Student: An exposed leucine sits on a helix at this site, with arginines and a lysine nearby. The target is the VapC9 PIN-like domain-containing protein from Ignicoccus, and the design is an 81-residue minibinder.

Target sequence: MKEISVRDIESSPRSYVLVDTSVLMLIEERANVLEDLTSRGLKCVVTTTVLRELEKLSKMGGRKGLAARLALKVVQSSCYVLPTEGRKWADEELVDIALRYSVPVATADLELRRKLLRKVPTFYYRKTQRRMESDDYFEI

Starting binder: NEEDEITKEIIDKVEDKIKKSDLNLFDIILFIYFEVSEFMDEEDDDDDDDDDDEYDDEEFNEFMDSIDKLLDEFIELKKQQ

Folding the sequences together gives this model.
Amino acid sequence: MKEISVRDIESSPRSYVLVDTSVLMLIEERANVLEDLTSRGLKCVVTTTVLRELEKLSKMGGRKGLAARLALKVVQSSCYVLPTEGRKWADEELVDIALRYSVPVATADLELRRKLLRKVPTFYYRKTQRRMESDDYFEI
Amino acid sequence: NEEDEITKEIIDKVEDKIKKSDLNLFDIILFIYFEVSEFMDEEDDDDDDDDDDEYDDEEFNEFMDSIDKLLDEFIELKKQQ
């Protein structure tokens, strides 16, 4: 798994997208959403806090546990990891990083999207279309 | 052993998908999810609220270890391309 630092992100923040657990778990919806992001030229980034959440989910039974085990493989192969101190809840941490460094975020969580809307480029999941869509509106 | 036949069938299908080099990792991952989830019970009267949430099925874990090995092989193959 490739590691990245905030310095790398600061040098080209729009080259990256922070991805939360809700997007990674969209395997349960049978949606190939990370390809929507990578096809736009964005490099997937997950925090160590999000990784810990996935690892906990991967120990569950049923479809949720299966999806999390598969999502871990995808993250390990296709994403960068951003080490964090883990002092905050995962969504609070993500909001802080996104706002501080102006890094795009992808989420299927409506509350997280609401916190970021009009402040950084935000990608959200459209269930009817089974793909990620961006908000047109941001700071220009 | 019906369960053994099912897991062998899924592994064979995954191997076949990996040999077809047009697919990317996400395609293989979604294929695996679809095939395996088909044999999982969606309707639980005693749902996931049990105190013991840790899943401990040695045969399933061995199966998933085999899937993980196939995925690692696929990932290495794609690096060479």
């Amino acid at each position: 798994m490739k590691e990245i630092s905030v310095r790398d992100i600061e040098s080209s923040p729009r080259s990256y997208v922070l991805v939360d657990t809700s997007v990674l778990m969209l395997i349960e919806e049978r949606a190939n959403v990370l390809e929507d992001l990578t096809s736009r030229g964005l490099k997937c980034v997950v925090t160590t806090t999000v990784l810990r959440e996935l690892e906990k989910l991967s120990k569950m039974g049923g479809r949720k546990g299966l999806a999390a085990r598969l999502a871990l493989k995808v993250v390990q192969s296709s994403c960068y990891v951003l080490p964090t101190e883990g002092r905050k809840w995962a969504d609070e941490e993500l909001v802080d990083i996104a706002l501080r460094y102006s890094v795009p975020v992808a989420t299927a969580d409506l509350e997280l999207r609401r916190k970021l809307l009009r402040k950084v480029p935000t990608f959200y999941y459209r269930k009817t279309q089974r793909r990620m869509e961006s908000d047109d509106y941001f700071e220009i | 052993n019906e369960e053994d036949e099912i897991t062998k069938e899924i592994i064979d299908k995954v191997e076949d998908k990996i040999k077809k080099s047009d697919l990317n990792l996400f395609d293989i991952i979604l294929f695996i999810y679809f095939e395996v989830s088909e044999f999982m019970d969606e309707e639980d009267d005693d749902d996931d609220d049990d105190d013991d949430d840790e899943y401990d099925d040695e045969e399933f874990n061995e199966f998933m270890d085999s899937i993980d090995k196939l995925l690692d092989e696929f990932i290495e193959l794609k690096k060479q391309q």

How does the binder meet that leucine?

Tutor: Every structure and effect here is predicted, and none comes from a binding measurement. The leucine is the target's Leu70, covered by Ile29, Ile32 and Tyr33 from binder helix 2. Binder helix 3 runs alongside, past the target's Arg69 and Lys73. Each variant is compared with its parent, the best design so far.

Student: What do I29E and E42P, both in helix 2, do to the binder?

Tutor: Predicted binding is much weaker, and no reliable complex emerges. Binder Ile29 originally rests against the target's Ile27, Leu70 and Val74, where a charge would probably be costly to bury. Binder Glu42 has no lasting contact, but proline could disrupt its helix.

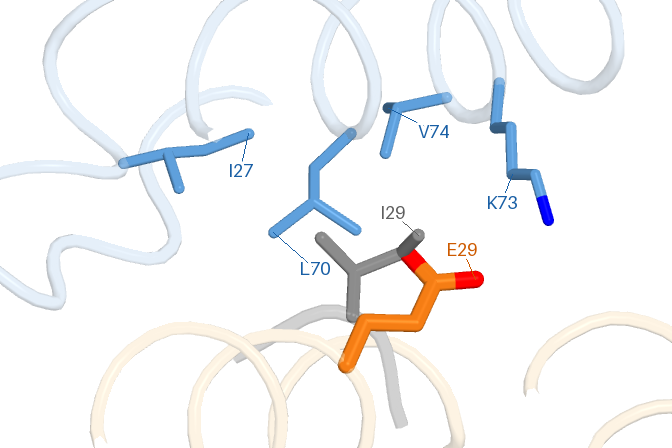
The I29E mutation, with the old side chain gray, the new one orange, and target residues Ile27, Leu70, Lys73 and Val74 blue. Only one of the repeated predictions is pictured each time, with dashes for its possible hydrogen bonds; the text counts only contacts that most of the models share.

Student: How about D41R, Y55K and L71F?

Tutor: This variant is expected to be a much weaker binder. Arg41 in binder helix 2 brings positive charge near the target's Arg30 and Arg63, which suggests repulsion. In helix 3, position 55 stays uninvolved, and Phe71 meets target Lys73 as leucine does.

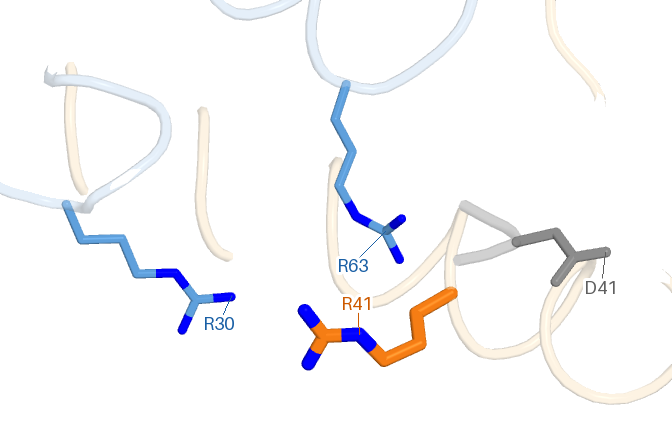
D41R beside target residues Arg30 and Arg63.

Student: And F26I with E42Q and L71Q?

Tutor: The modelled interface deteriorates sharply, leaving the binder's placement uncertain. In the parent, Phe26 lies against the target's Asn32, Leu34 and Val74, and binder Leu71 against target Lys73. Shrinking one and making the other polar may undo that packing.

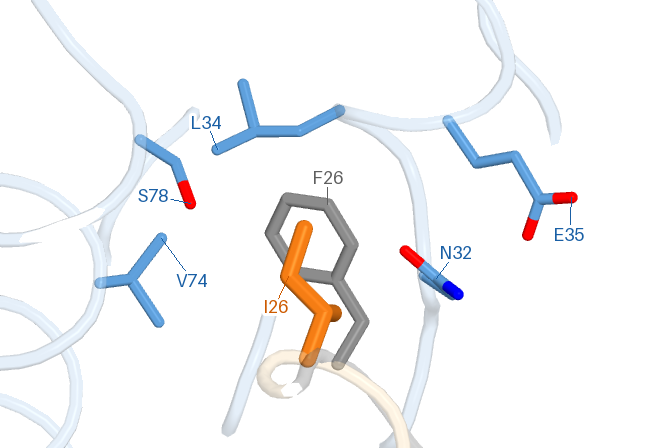
F26I with target residues Asn32, Leu34 and Val74.

Student: What comes of S37D, D53M and Y55Q?

Tutor: Predicted affinity is lower. Binder Ser37 touches target Arg63, and aspartate adds salt bridges to that arginine and target Arg30. However, binder Met40 loses target Leu66, and neither new helix 3 residue holds a contact. The bridges may not repay the cost of stripping water from the charges.

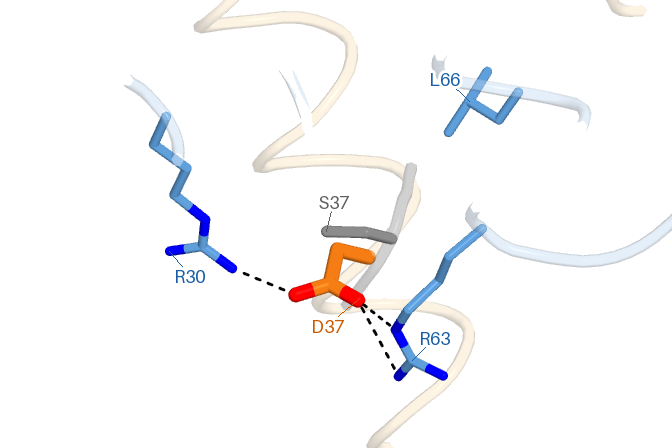
S37D with the target's Arg30, Arg63 and Leu66.

Student: What happens with D27H, M64R and I75V?

Tutor: The variant is far inferior by the score, with no trustworthy bound arrangement. The parent's Asp27 only grazes the target, but in helix 3, Met64 lies on target Leu66 and Arg69, and Ile75 on target Lys73 and Ser77. The new arginine could repel Arg69, while valine has less reach.

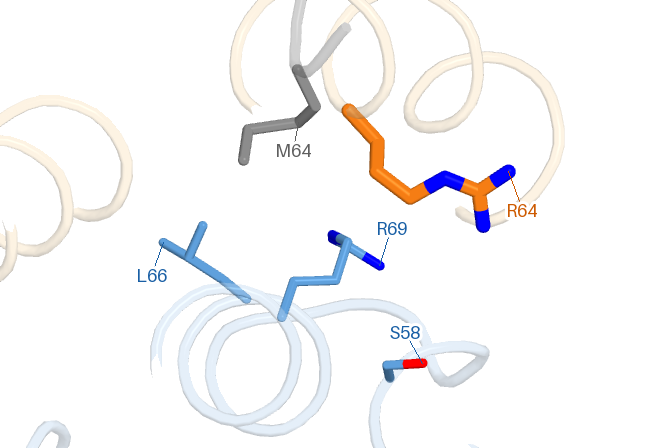
M64R near target residues Ser58, Leu66 and Arg69.

Student: How do D27Y, M40W and D41Y fare?

Tutor: Predicted binding is weaker. Met40, in binder helix 2, covers the target's Gly62, Arg63 and Leu66, whereas tryptophan finds no stable contact, perhaps being too bulky. Binder Tyr41 takes over that patch and hydrogen-bonds to the Gly62 backbone, apparently without compensating. Binder Tyr27 remains peripheral.

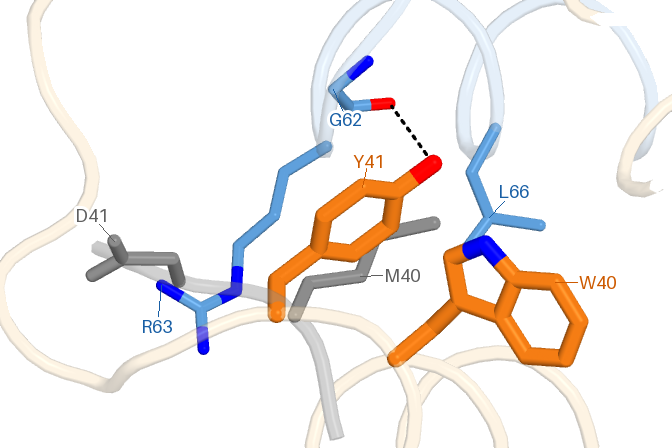
D41Y and M40W with the target's Gly62, Arg63 and Leu66.

Student: What about F34Q and M40L?

Tutor: The modelled interface improves, and this variant becomes the parent. In binder helix 2, Gln34 hydrogen-bonds to target Arg30, where phenylalanine simply leans on it. Binder Leu40 keeps the target's Gly62 and Leu66 but gives up Arg63. A polar partner may suit Arg30, and leucine has less flexibility to lose than methionine, but the effects cannot be separated.

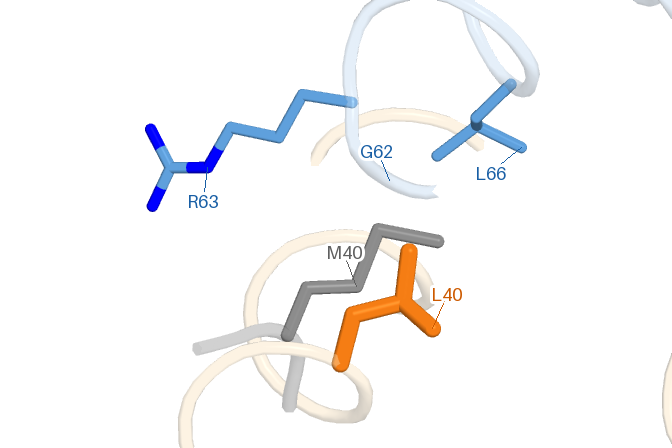
M40L beside target residues Gly62, Arg63 and Leu66.

Student: What do F26N and S37D do to that parent?

Tutor: Predicted affinity is much lower. Binder Asn26 hydrogen-bonds to target Asn32 but lacks the ring's contact with target Val74. Binder Asp37 again pairs with the target's Arg30 and Arg63, while binder Gln34 loses its bond to Arg30, so the two may compete.

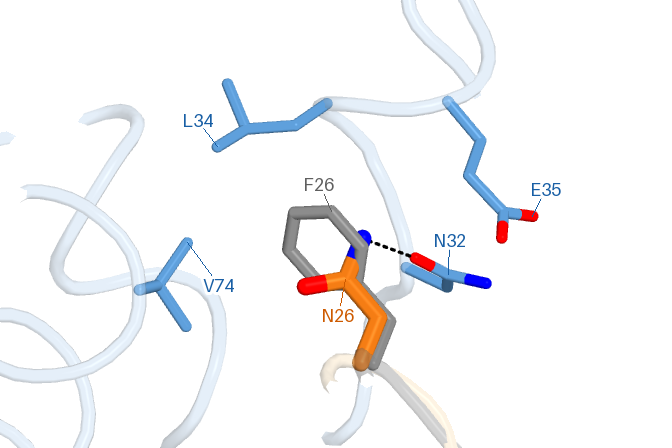
F26N with the target's Asn32, Leu34, Glu35 and Val74.

Student: And L30P, Y33H and L71A?

Tutor: This is expected to be a far weaker binder, and it cannot be placed with confidence. The parent's Tyr33 spans the target's Ile27, Glu28, Leu66, Ala67 and Leu70, a surface histidine probably covers poorly. Proline could distort helix 2 where binder Leu30 meets target Arg30, and alanine offers target Lys73 less surface than leucine.

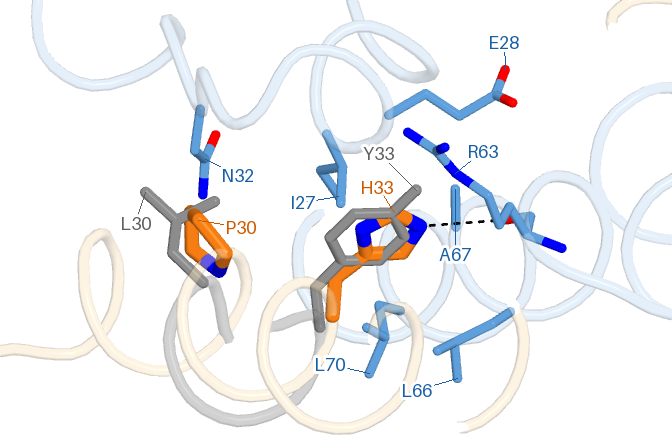
Y33H and L30P among target residues including Ile27, Asn32, Leu66 and Leu70.

Student: How do N24T, D44E and D68L turn out?

Tutor: Predicted binding is stronger, so these mutations join F34Q and M40L in the parent. In binder helix 3, Leu68 gives up aspartate's salt bridge to target Arg69 but stays against target Lys73, whose long hydrocarbon stem may suit leucine. The binder's Thr24, in a loop, and Glu44 make no persistent contact, though neither can be ruled out as a contributor.

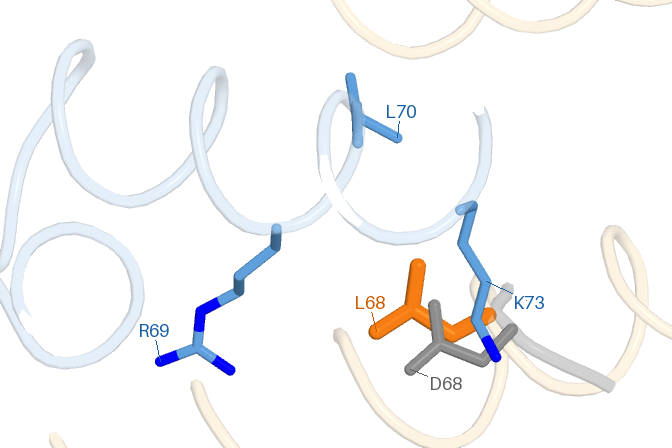
D68L with target residues Arg69, Leu70 and Lys73.

Student: What follows from L40K, N61A and L68N?

Tutor: The modelled interface deteriorates greatly. Binder Lys40 loses leucine's hold on target Gly62 and Leu66, and its charge may be unwelcome near target Arg63. In helix 3, Ala61 cannot make asparagine's hydrogen bond to target Arg69, and Asn68 only brushes target Lys73.

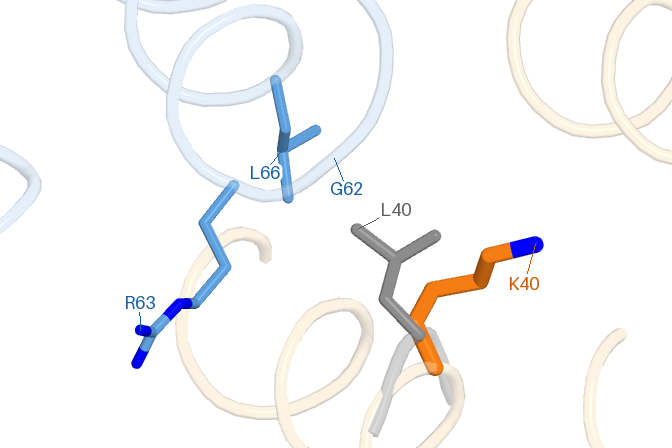
L40K near the target's Gly62, Arg63 and Leu66.

Student: What about D27N, Q34S and M64F?

Tutor: By the score, it is far inferior. Binder Ser34 seems too short to keep glutamine's hydrogen bond to target Arg30. Binder Phe64 retains target Arg69 but loses Leu66, perhaps because a rigid ring cannot bend as methionine does. Binder Asn27 hardly reaches target Asn32.

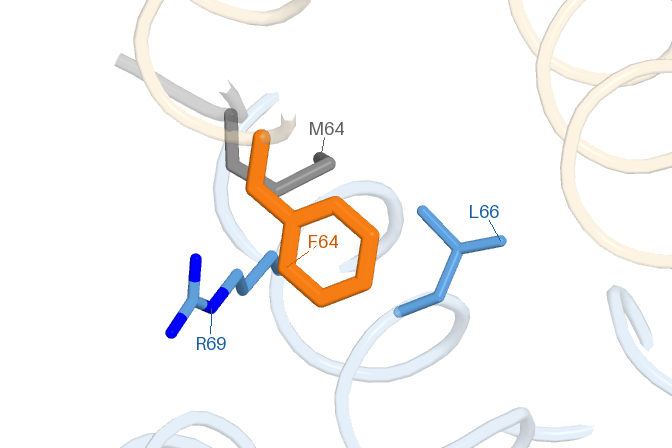
M64F beside target residues Leu66 and Arg69.

Student: And F26L, S37D and D72S?

Tutor: Predicted binding is much weaker. Binder Leu26 keeps target Asn32 and adds Val74, but Ser72 in helix 3 reduces a salt bridge with target Lys73 to a hydrogen bond. Binder Asp37 forms its salt bridges again, and binder Gln34 again loses target Arg30. Those exchanges may outweigh the added packing.

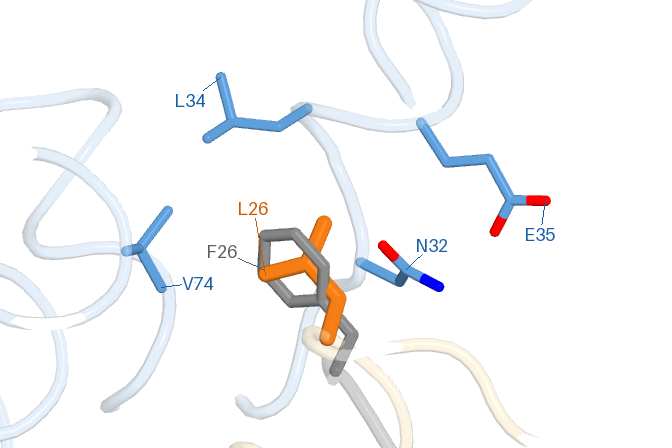
F26L with the target's Asn32, Leu34, Glu35 and Val74.

Student: How does the combination F26H, I29S and Q34Y fare?

Tutor: It is expected to be a weaker binder. Binder His26 gains hydrogen bonds to the target's Asn32 and Ala31 backbone, but binder Ser29 scarcely reaches the nonpolar patch that isoleucine fills. Binder Tyr34 rests on target Arg30 without glutamine's hydrogen bond. Polar gains at the edge probably cannot replace central packing.

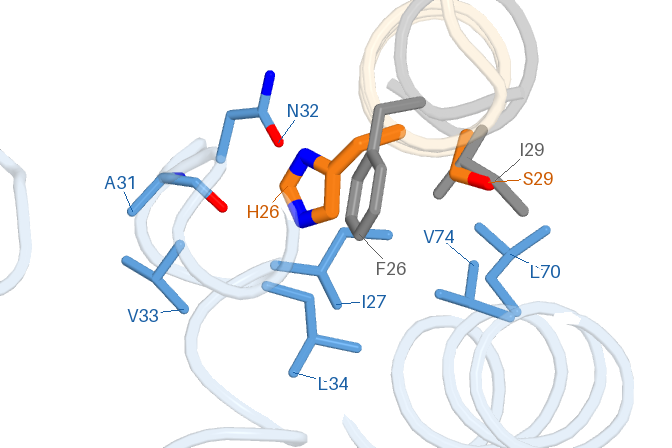
F26H and I29S with target residues including Ile27, Ala31, Asn32, Leu70 and Val74.

Student: What happens with I29W, V36L and I75Q?

Tutor: Predicted affinity is far lower, and no dependable complex is available to inspect. Tryptophan may overfill the space at the target's Ile27, Leu70 and Val74. The other mutations could disturb the fit of binder Val36 on target Leu66 and binder Ile75 on target Ser77.

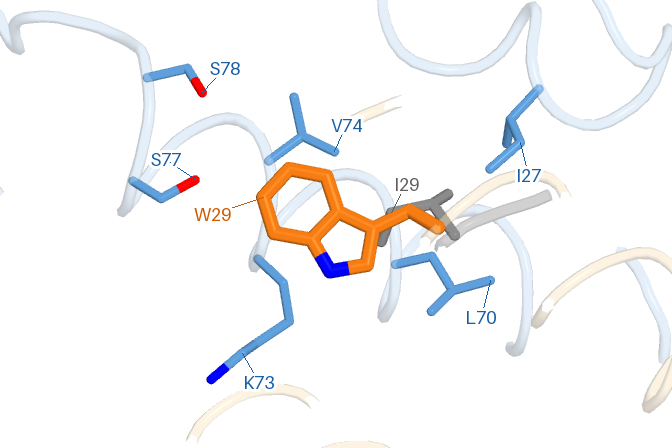
I29W among target residues including Ile27, Leu70 and Val74.

Student: What do L30F, D41E and M64E give?

Tutor: The modelled interface deteriorates. Binder Phe30 spreads beyond the target's Arg30 to its Ile27, Ala31 and Asn32. Binder Glu41 keeps a salt bridge to target Arg63, and binder Glu64 adds one to target Arg69. Yet the binder's Asn61 loses its bond to Arg69 and its Leu68 leaves target Lys73, so helix 3 may sit less well.

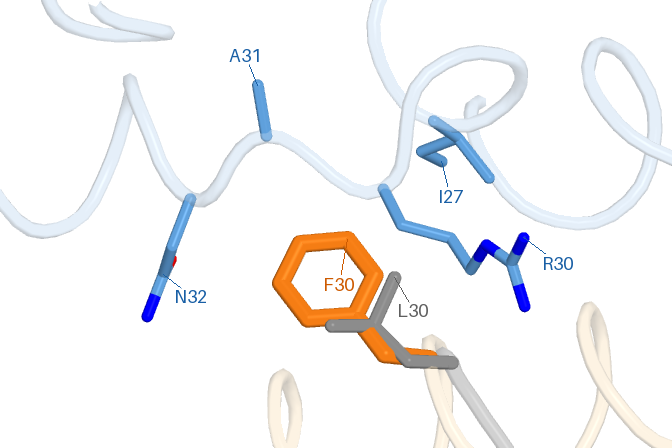
L30F with the target's Ile27, Arg30, Ala31 and Asn32.

Student: And Y33F, V36I and M64S?

Tutor: Predicted binding is far weaker. The binder's Phe33 and Ile36 keep the parent's packing, but its Ser64 loses target Leu66 and only skims Arg69, and binder Asn61 again loses its hydrogen bond. That points toward position 64, although the missing tyrosine hydroxyl or larger isoleucine could also matter.

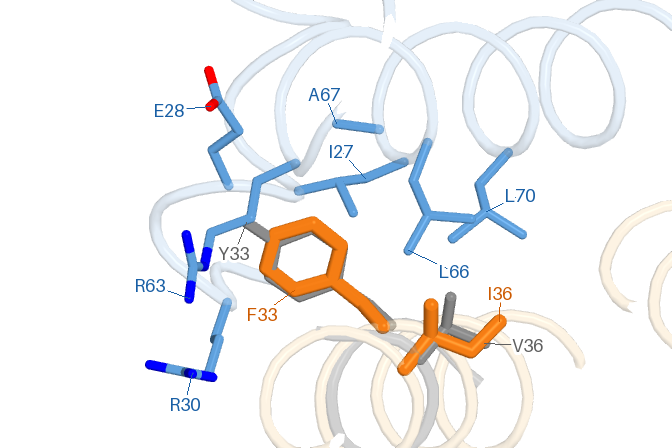
Y33F and V36I with target residues including Ile27, Glu28, Leu66 and Leu70.

Student: Which design is best overall?

Tutor: The one carrying N24T, F34Q, M40L, D44E and D68L. Its predicted binding is much stronger than the starting design's, and its interface is modelled with confidence.

Final binder: NEEDEITKEIIDKVEDKIKKSDLTLFDIILFIYQEVSEFLDEEEDDDDDDDDDEYDDEEFNEFMDSILKLLDEFIELKKQQ

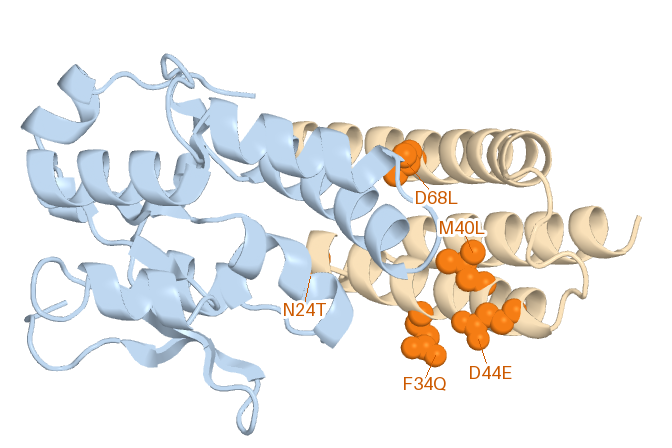
The whole final complex, with the target pale blue, the binder pale orange, and side chains that differ from the start as orange spheres.

Student: So what does this target want from a binder?

Tutor: The mutations come in groups, so individual preferences are inferences. In binder helix 2, the predictions favor nonpolar cover for the target's Ile27, Leu66, Leu70 and Val74: aliphatic Ile29, Ile32, Val36 and Leu40 around aromatic Tyr33, with Phe26 and Leu30 at the edge. Beside these, they favor polar partners, with binder Gln34 hydrogen-bonding to target Arg30 and acidic Asp41 pairing with target Arg63.

In helix 3, they favor flexible Met64 across target Leu66 and Arg69, with binder Asn61 bonding to that arginine. The binder's Leu68 and Leu71 flank target Lys73, its Asp72 meets the charge, and its Ile75 rests on target Ser77.

Student: And what should be avoided?

Tutor: The predictions disfavor binders with a charged, tiny or very bulky residue at 29, proline in helix 2, or positive charge at 40, 41 or 64, near the target's arginines. Every variant with aspartate at 37 is also inferior by the score despite its salt bridges, so judge each new contact together with what is lost around it.